The target is a DUF1871 family protein from Bacteroides intestinalis.

Target sequence: MNDVKKTFDTINKIVADWDPLGVGETIAEDEYAGYIPEIIQVMKNDQSLFEYLSQILANELGSGFDSTDMKHVEGLKSICDKIIRAYMEI

Starting antibody Fv, numbered sequentially along each chain: VH: QVQLQQSGAELVKPGASVKLSCKASGYTFLWYAMNWVRQRPEQGLEWIGWIQPVNGRTQYNEKFKGKATLTTDTSSSTAYMQLSRLTSEDSAVYFCARQQGKRWLNYWGQGTLVTVSA VL: DIVMTQSPATLSVTPGDRVSLSCRASQSIKNYVHWYQQKSHESPRLLIKYASQLVSGIPSRFSGSGSGSDFTLSINSVEPEDVGVYYCQNSETLPSTFGAGTKLELK

Predicted starting complex, target first:
Amino acid sequence: MNDVKKTFDTINKIVADWDPLGVGETIAEDEYAGYIPEIIQVMKNDQSLFEYLSQILANELGSGFDSTDMKHVEGLKSICDKIIRAYMEI
Amino acid sequence: QVQLQQSGAELVKPGASVKLSCKASGYTFLWYAMNWVRQRPEQGLEWIGWIQPVNGRTQYNEKFKGKATLTTDTSSSTAYMQLSRLTSEDSAVYFCARQQGKRWLNYWGQGTLVTVSA
Amino acid sequence: DIVMTQSPATLSVTPGDRVSLSCRASQSIKNYVHWYQQKSHESPRLLIKYASQLVSGIPSRFSGSGSGSDFTLSINSVEPEDVGVYYCQNSETLPSTFGAGTKLELK
Repeated sequence: MNDVKKTFDTINKIVADWDPLGVGETIAEDEYAGYIPEIIQVMKNDQSLFEYLSQILANELGSGFDSTDMKHVEGLKSICDKIIRAYMEI
Repeated sequence: QVQLQQSGAELVKPGASVKLSCKASGYTFLWYAMNWVRQRPEQGLEWIGWIQPVNGRTQYNEKFKGKATLTTDTSSSTAYMQLSRLTSEDSAVYFCARQQGKRWLNYWGQGTLVTVSA
Repeated sequence: DIVMTQSPATLSVTPGDRVSLSCRASQSIKNYVHWYQQKSHESPRLLIKYASQLVSGIPSRFSGSGSGSDFTLSINSVEPEDVGVYYCQNSETLPSTFGAGTKLELK
């Protein structure tokens, strides 16, 4: 219970603070919740979080993410690093 | 295997309340919002609301505020919906459905028929 | 609330036909449209997510297209088991809203 809830809440806070769709703080806490289980699973399986989030940003969230734009890529790498570090500290 | 098992049909009188259940298995219950959807005879699907088991947060369709109350019991992996002050317009099949991603519903319970009759 | 308008209300087909079901949103919802099939006396089943992404386990004869406010579900060769009602869902905004459905039936 505690570890399951703590893991979800920790990752969801980072994703909501990032808010790639710009929906605002109040809405963001719930907006990305449906993605958190797969984010955790990707990390547990030693799969690329960057590749997973790139696909989500480009194809599902409609964020305008462009994988050929180095600013978009570096921004996403920074978020991935933050998520991975937080996950490891749990 | 993900399963959502809903409680059985209800026959109730106007003015009564009923509490429907949706027992989940085969996945981490806390991590997925549970949605409730109404289907009245000859009508389509109406979203009632969702509840996040991890924190108890809810969102309701304004149409159902005051009518529906969503809760969960995390120790039994069960979601509940209480419907209050029933009228004949509340006669319907009520589904629970598990949410993923940007609010698509990938697993549905079998539905619970509620019949409100004088 | 965003109104999802589906057409036609009923579509009578012969097995093997290619069919298209329309769903129009009252304002742009980007690609946040999902399609469900409901057979008689069954729960809805998710077919397509995000306008065009086929869900794992769904037959490849189903496809989706569209963005913004106009969306289409296509079945490239209808089979008898495809009889049922098809719903589109807006998930861009709350409340999430569904169309009234298109009933697919055999001639």

All structures and binding effects here are model predictions, and experiments might show otherwise.

## Candidate 1

Problem: VH Trp31 in CDR-H1 lies against target Val4, Phe8, Pro37 and Ile40 and hydrogen-bonds to the Val4 backbone. VH Arg103 in CDR-H3 forms a salt bridge with target Glu31. What does VH W31K/R103H do?

Solution: The modelled interface deteriorates sharply, and no reliable pose emerges. Putting a charge into a hydrophobic patch and removing a salt bridge could both contribute.

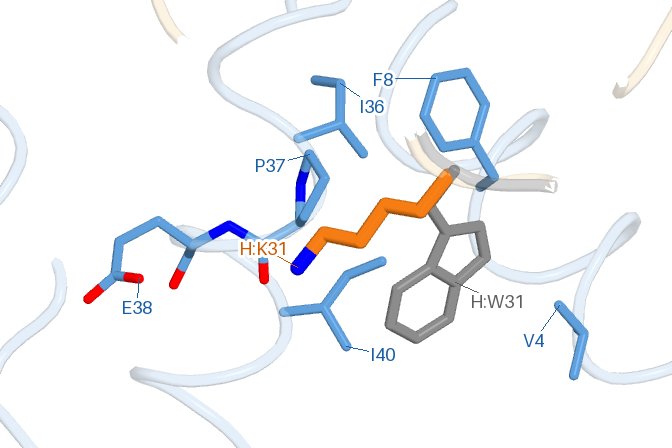
VH W31K overlaid on the baseline pose, with the old side chain gray, the new one orange and target residues, including Val4, Phe8 and Pro37, blue. Only one of the repeated predictions is pictured each time, with dashes for its possible hydrogen bonds; the discussion ignores those that don't recur across predictions.

## Candidate 2

Problem: VH Thr28 grazes target Val4. In CDR-L1, VL Lys30 has no lasting contact, while VL Asn31 brushes target Asn59 and Glu60. How does VH T28I with VL K30N/N31L fare?

Solution: It is expected to enhance affinity and becomes the baseline. VH Ile28 only skims target Val4, VL Leu31 only skims target Asn59, and VL Asn30 has no steady partner, so the contacts leave the gain unexplained.

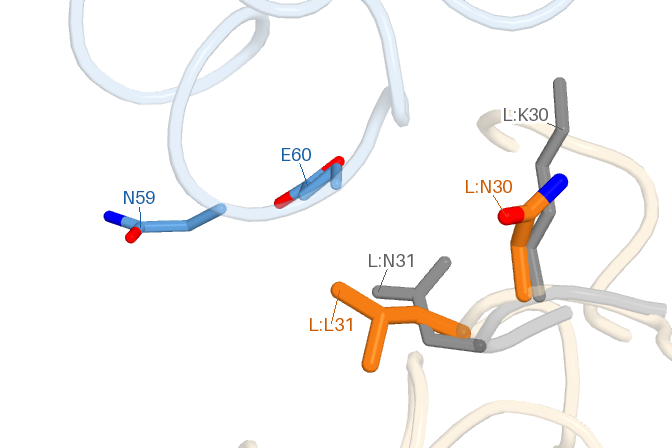
VL K30N/N31L near target Asn59 and Glu60.

## Candidate 3

Problem: VH Arg57 in CDR-H2 makes a salt bridge with target Asp30. What follows from VH R57I?

Solution: The mutation is predicted to destabilize the complex greatly. The antibody cannot be placed with confidence, probably because isoleucine offers the carboxylate no polar partner.

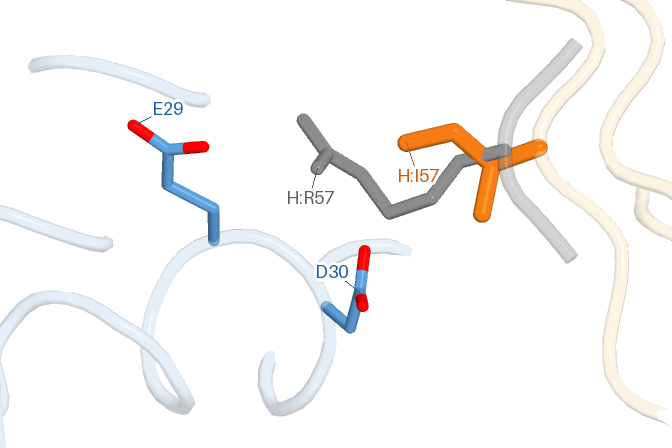
VH R57I beside target Glu29 and Asp30.

## Candidate 4

Problem: VH Gly101 in CDR-H3 hydrogen-bonds to target Gly34, backbone to backbone. What is the effect of VH G101S?

Solution: It is expected to reduce affinity severely, and the pose becomes uncertain. The backbones may approach too closely for even a small side chain, or the loop may need a conformation that favors glycine.

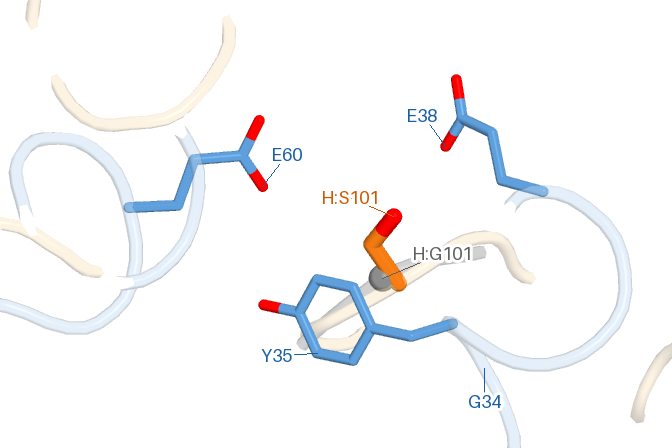
VH G101S near target Gly34 and Tyr35.

## Candidate 5

Problem: VH R57G removes the side chain that pairs with target Asp30. How does the complex respond?

Solution: The modelled interface deteriorates badly. VH Gly57 keeps no stable contact. Together with the isoleucine result, this suggests that the trouble is the missing polar interaction rather than bulk.

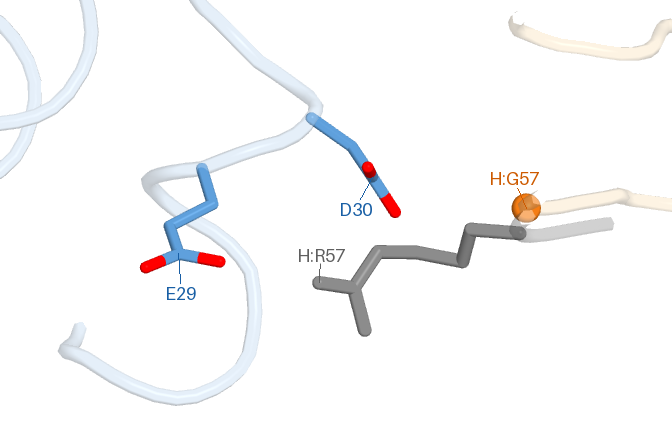
VH R57G with target Glu29 and Asp30.

## Candidate 6

Problem: In CDR-L2, VL Tyr50 hydrogen-bonds to target Tyr35 and Glu60, and VL Gln53 to the target Asn59 backbone. VH Gly101 bonds to target Gly34. What does VH G101T with VL Y50N/Q53T do?

Solution: It is predicted to destabilize the complex strongly, leaving no dependable pose. Losing the glycine may suffice, though the shorter VL side chains could also fall short of their partners.

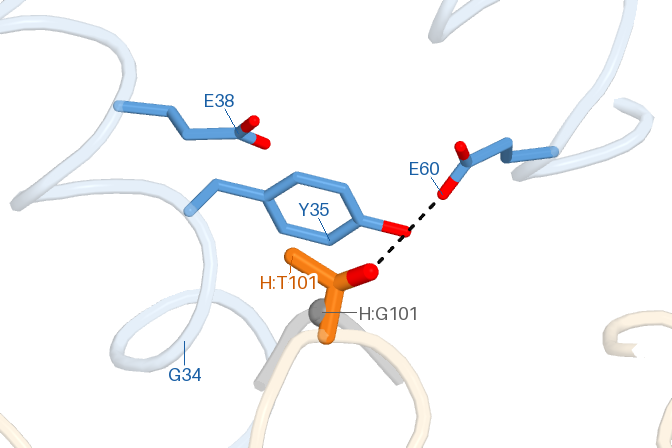
VH G101T near target Gly34, Tyr35 and Glu60.

## Candidate 7

Problem: VH Tyr32 rests on target Pro37, VH Val54 contacts target Lys5 and Phe8, and VH Lys102 forms a salt bridge with target Glu31. How does VH Y32R/V54M/K102E fare?

Solution: The modelled interface deteriorates steeply, with no trustworthy placement. Repulsion between VH Glu102 and target Glu31 is plausible, but the mutations' effects cannot be separated.

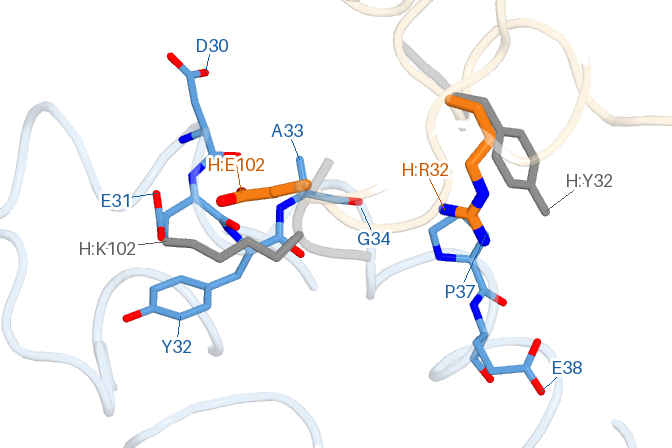
VH Y32R/K102E overlaid on the baseline pose near target Glu31 and Pro37.

## Candidate 8

Problem: VH Leu30 touches target Met1, Val4 and Lys5, VH Tyr32 meets target Pro37, and VL Gln53 contacts target Asn59 and Glu60. What comes of VH L30K/Y32W with VL Q53R?

Solution: The combination is expected to reduce affinity greatly. No clear pose emerges. Lysine near target Lys5 may be repelled, and the other, larger side chains may fit poorly.

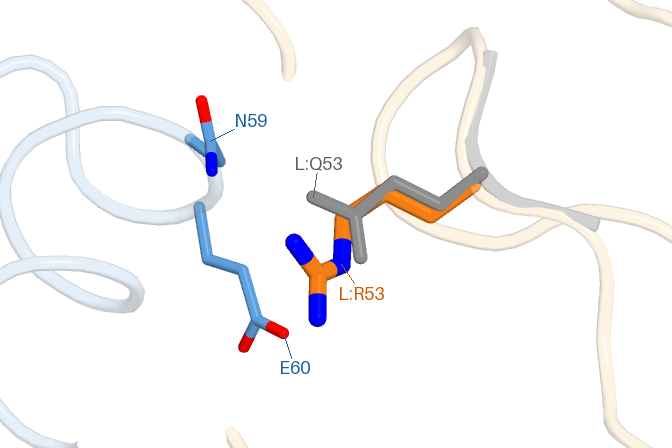
VL Q53R overlaid on the baseline pose beside target Asn59 and Glu60.

## Candidate 9

Problem: VH Leu30 lies against the target's N-terminal residues, and VH Gly101 bonds to target Gly34. What does VH L30F/G101V do?

Solution: A large destabilization of the complex is predicted, and the pose is unresolved. Branched valine probably disrupts the close backbone approach, which leaves the effect of phenylalanine unknown.

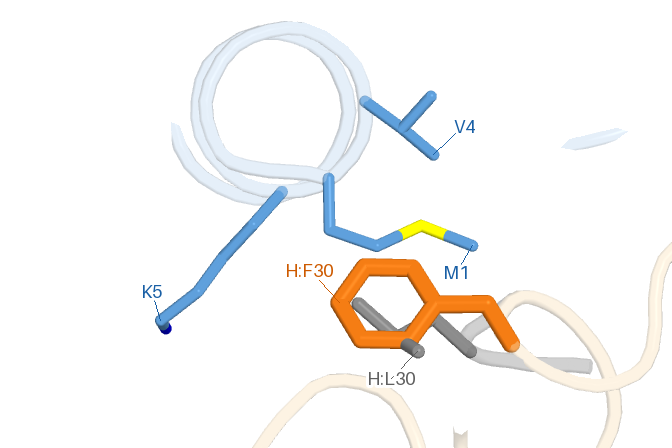
VH L30F near target Met1, Val4 and Lys5.

## Candidate 10

Problem: VH Y32I/G101S replaces the ring on target Pro37 and the glycine facing target Gly34. What happens?

Solution: The modelled interface deteriorates drastically, without a convincing pose. VH G101S does this alone, so little can be learned about VH Ile32.

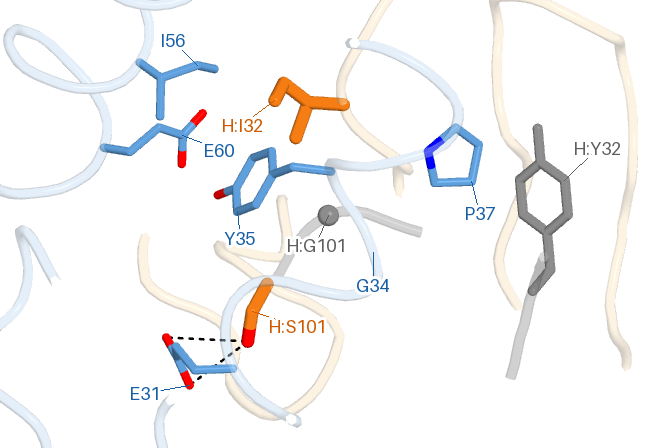
VH Y32I/G101S near target Gly34, Tyr35 and Pro37.

## Candidate 11

Problem: VH Trp31 and Tyr32 cover the hydrophobic patch around target Pro37, while VH Arg57 pairs with target Asp30. How does VH W31S/Y32L/R57E fare?

Solution: It is expected to reduce affinity sharply, and no binding mode is reliably found. Serine likely leaves the patch uncovered, while glutamate would face a like charge.

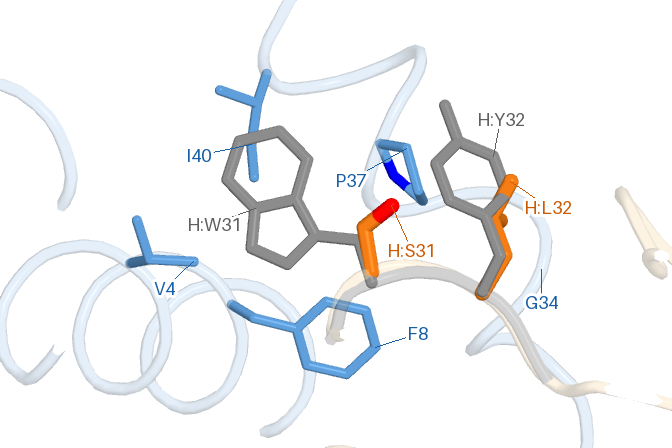
VH W31S/Y32L overlaid on the baseline pose near target Val4, Phe8 and Pro37.

## Candidate 12

Problem: VL Tyr32 in CDR-L1 leans on target Leu61. What is the effect of VL Y32S?

Solution: The mutation is predicted to stabilize the complex and joins the baseline. VL Ser32 has no persistent contact. The salt bridge from VH Lys102 to target Glu31 disappears, as does the hydrogen bond from VL Gln53 to target Asn59. These losses do not explain the gain, although a smaller residue may let the loop settle more easily.

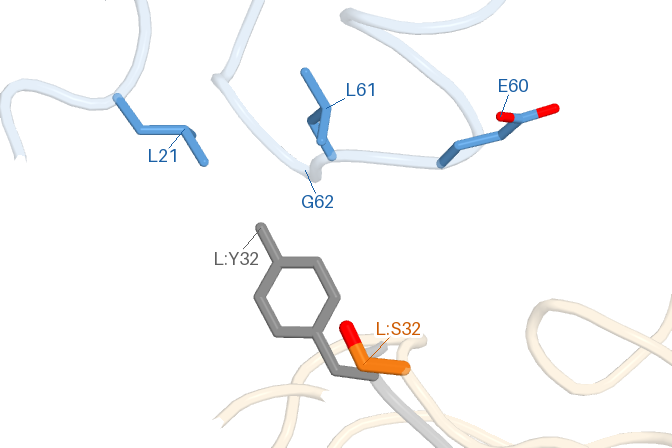
VL Y32S near target Glu60, Leu61 and Gly62.

## Candidate 13

Problem: VH Gly101 bonds to target Gly34, and VL Tyr50 to target Tyr35 and Glu60. What follows from VH G101I with VL Y50M?

Solution: The modelled interface deteriorates severely, and placement is uncertain. Isoleucine probably crowds the backbone contact, and methionine lacks tyrosine's hydrogen-bonding hydroxyl.

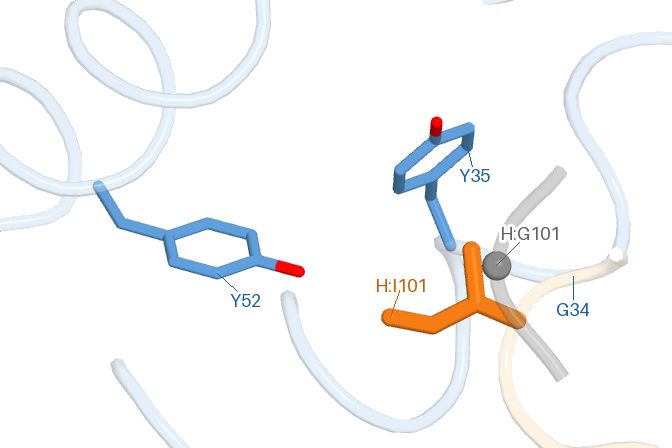
VH G101I beside target Gly34 and Tyr35.

## Candidate 14

Problem: VH Arg57 touches target Glu29 and forms its salt bridge with target Asp30. VL Pro95 in CDR-L3 has no steady contact. What does VH R57H with VL P95V do?

Solution: The modelled interface improves greatly, and both mutations enter the baseline. VH His57 sits against both acidic residues and hydrogen-bonds to target Asp30, while VL Val95 finds no lasting partner. Elsewhere, VH Arg103 gains a hydrogen bond to the target Glu31 backbone, VL Gln53 regains its bond to target Asn59, and VL Leu94 meets target Ile27. Histidine may be a more compact polar partner, and replacing proline may free the neighboring leucine, but neither mutation is tested alone.

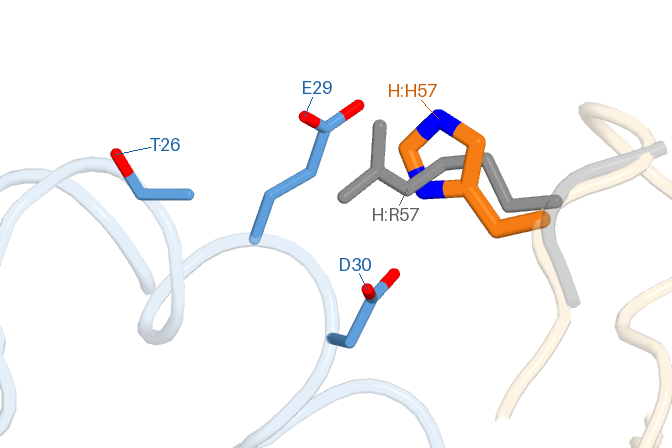
VH R57H near target Thr26, Glu29 and Asp30.

## Candidate 15

Problem: VH Trp31 still covers target Val4, Phe8, Pro37 and Ile40 and bonds to the Val4 backbone. How does VH W31L fare?

Solution: Expected affinity is about the same, and the baseline stays. Leucine keeps target Val4, Phe8 and Pro37 but loses Ile40 and the hydrogen bond, suggesting that hydrophobic coverage matters most here.

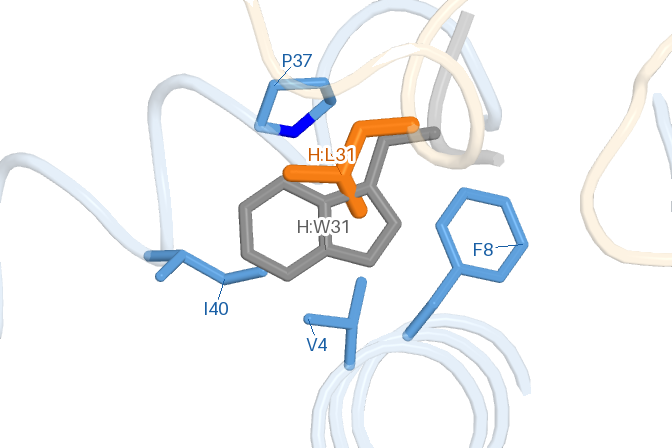
VH W31L with target Val4, Phe8, Pro37 and Ile40.

## Candidate 16

Problem: VH Trp31 occupies that same patch, and VH Lys102 now rests on target Tyr35. What comes of VH W31Y/K102L?

Solution: The modelled interface holds roughly level, so the baseline is kept. VH Tyr31 preserves the packing without the hydrogen bond, and VH Leu102 contacts target Tyr35 and Leu61. A positive charge at VH 102 appears dispensable in this setting.

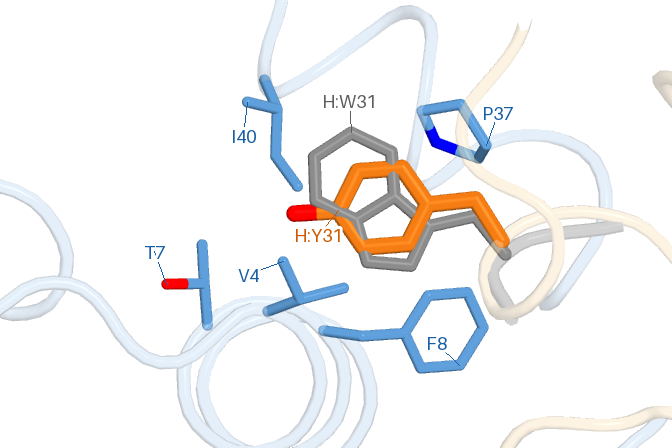
VH W31Y near target Val4, Phe8, Pro37 and Ile40.

## Candidate 17

Problem: VH Trp31 fills the hydrophobic patch, VH His57 bonds to target Asp30, and VL Leu31 lies against target Asn59. What does VH W31F/H57R with VL L31N do?

Solution: It is predicted to destabilize the complex and is not kept. VH Phe31 retains the packing but not the hydrogen bond, and VH Arg57 forms salt bridges with target Glu29 and Asp30. VL Asn31 bonds to the target Asn59 backbone, while VL Gln53 loses that bond. No single cause is isolated, but added salt bridges evidently do not guarantee a better prediction.

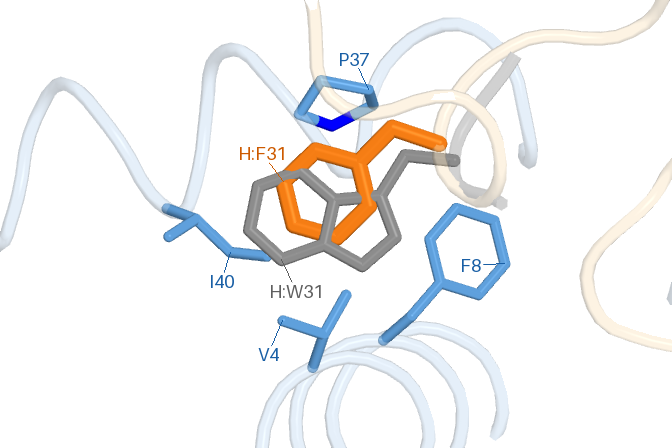
VH W31F beside target Val4, Phe8, Pro37 and Ile40.

## The final design

The best design is candidate 14, which carries VH T28I/R57H and VL K30N/N31L/Y32S/P95V. Its interface is modelled with confidence and improves greatly on the start.

Final sequence: VH: QVQLQQSGAELVKPGASVKLSCKASGYIFLWYAMNWVRQRPEQGLEWIGWIQPVNGHTQYNEKFKGKATLTTDTSSSTAYMQLSRLTSEDSAVYFCARQQGKRWLNYWGQGTLVTVSA VL: DIVMTQSPATLSVTPGDRVSLSCRASQSINLSVHWYQQKSHESPRLLIKYASQLVSGIPSRFSGSGSGSDFTLSINSVEPEDVGVYYCQNSETLVSTFGAGTKLELK

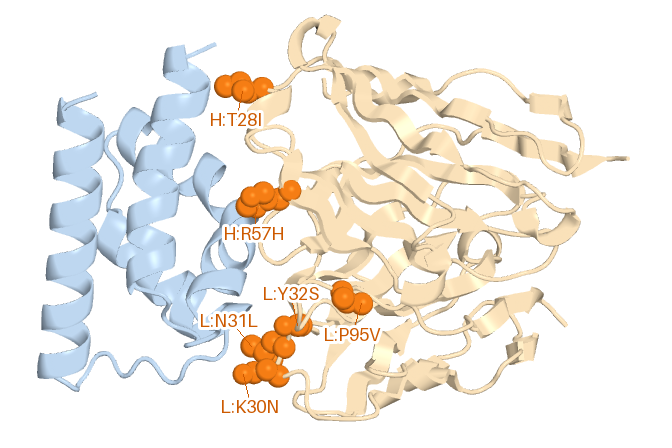
The final complex, with the target pale blue, the antibody pale orange and side chains that differ from the start as orange spheres.

## What the predictions favor

The predictions favor glycine at VH 101 against target Gly34 and a hydrophobic side chain at VH 31, where leucine and probably tyrosine serve about as well as tryptophan. VH Leu30, Tyr32 and Val54 surround that hydrophobic contact. Target Asp30 appears to need a hydrogen-bond donor at VH 57, histidine in the best design, with VH Trp50 packed alongside and VH Arg103 pairing with target Glu31.

In VL, polar Tyr50 and Gln53 engage target Tyr35, Glu60 and Asn59, and VL Asn30 ends up bonding to the backbone of target Leu61 and Gly62. VL Leu31 and Leu94 add packing, and serine is preferred to tyrosine at VL 32.

The clearest things to avoid are a side chain at VH 101 and the loss of the polar group at VH 57. Charge in the hydrophobic patch and acidic residues facing target Asp30 or Glu31 also look unfavorable, though that evidence comes only from combined mutations.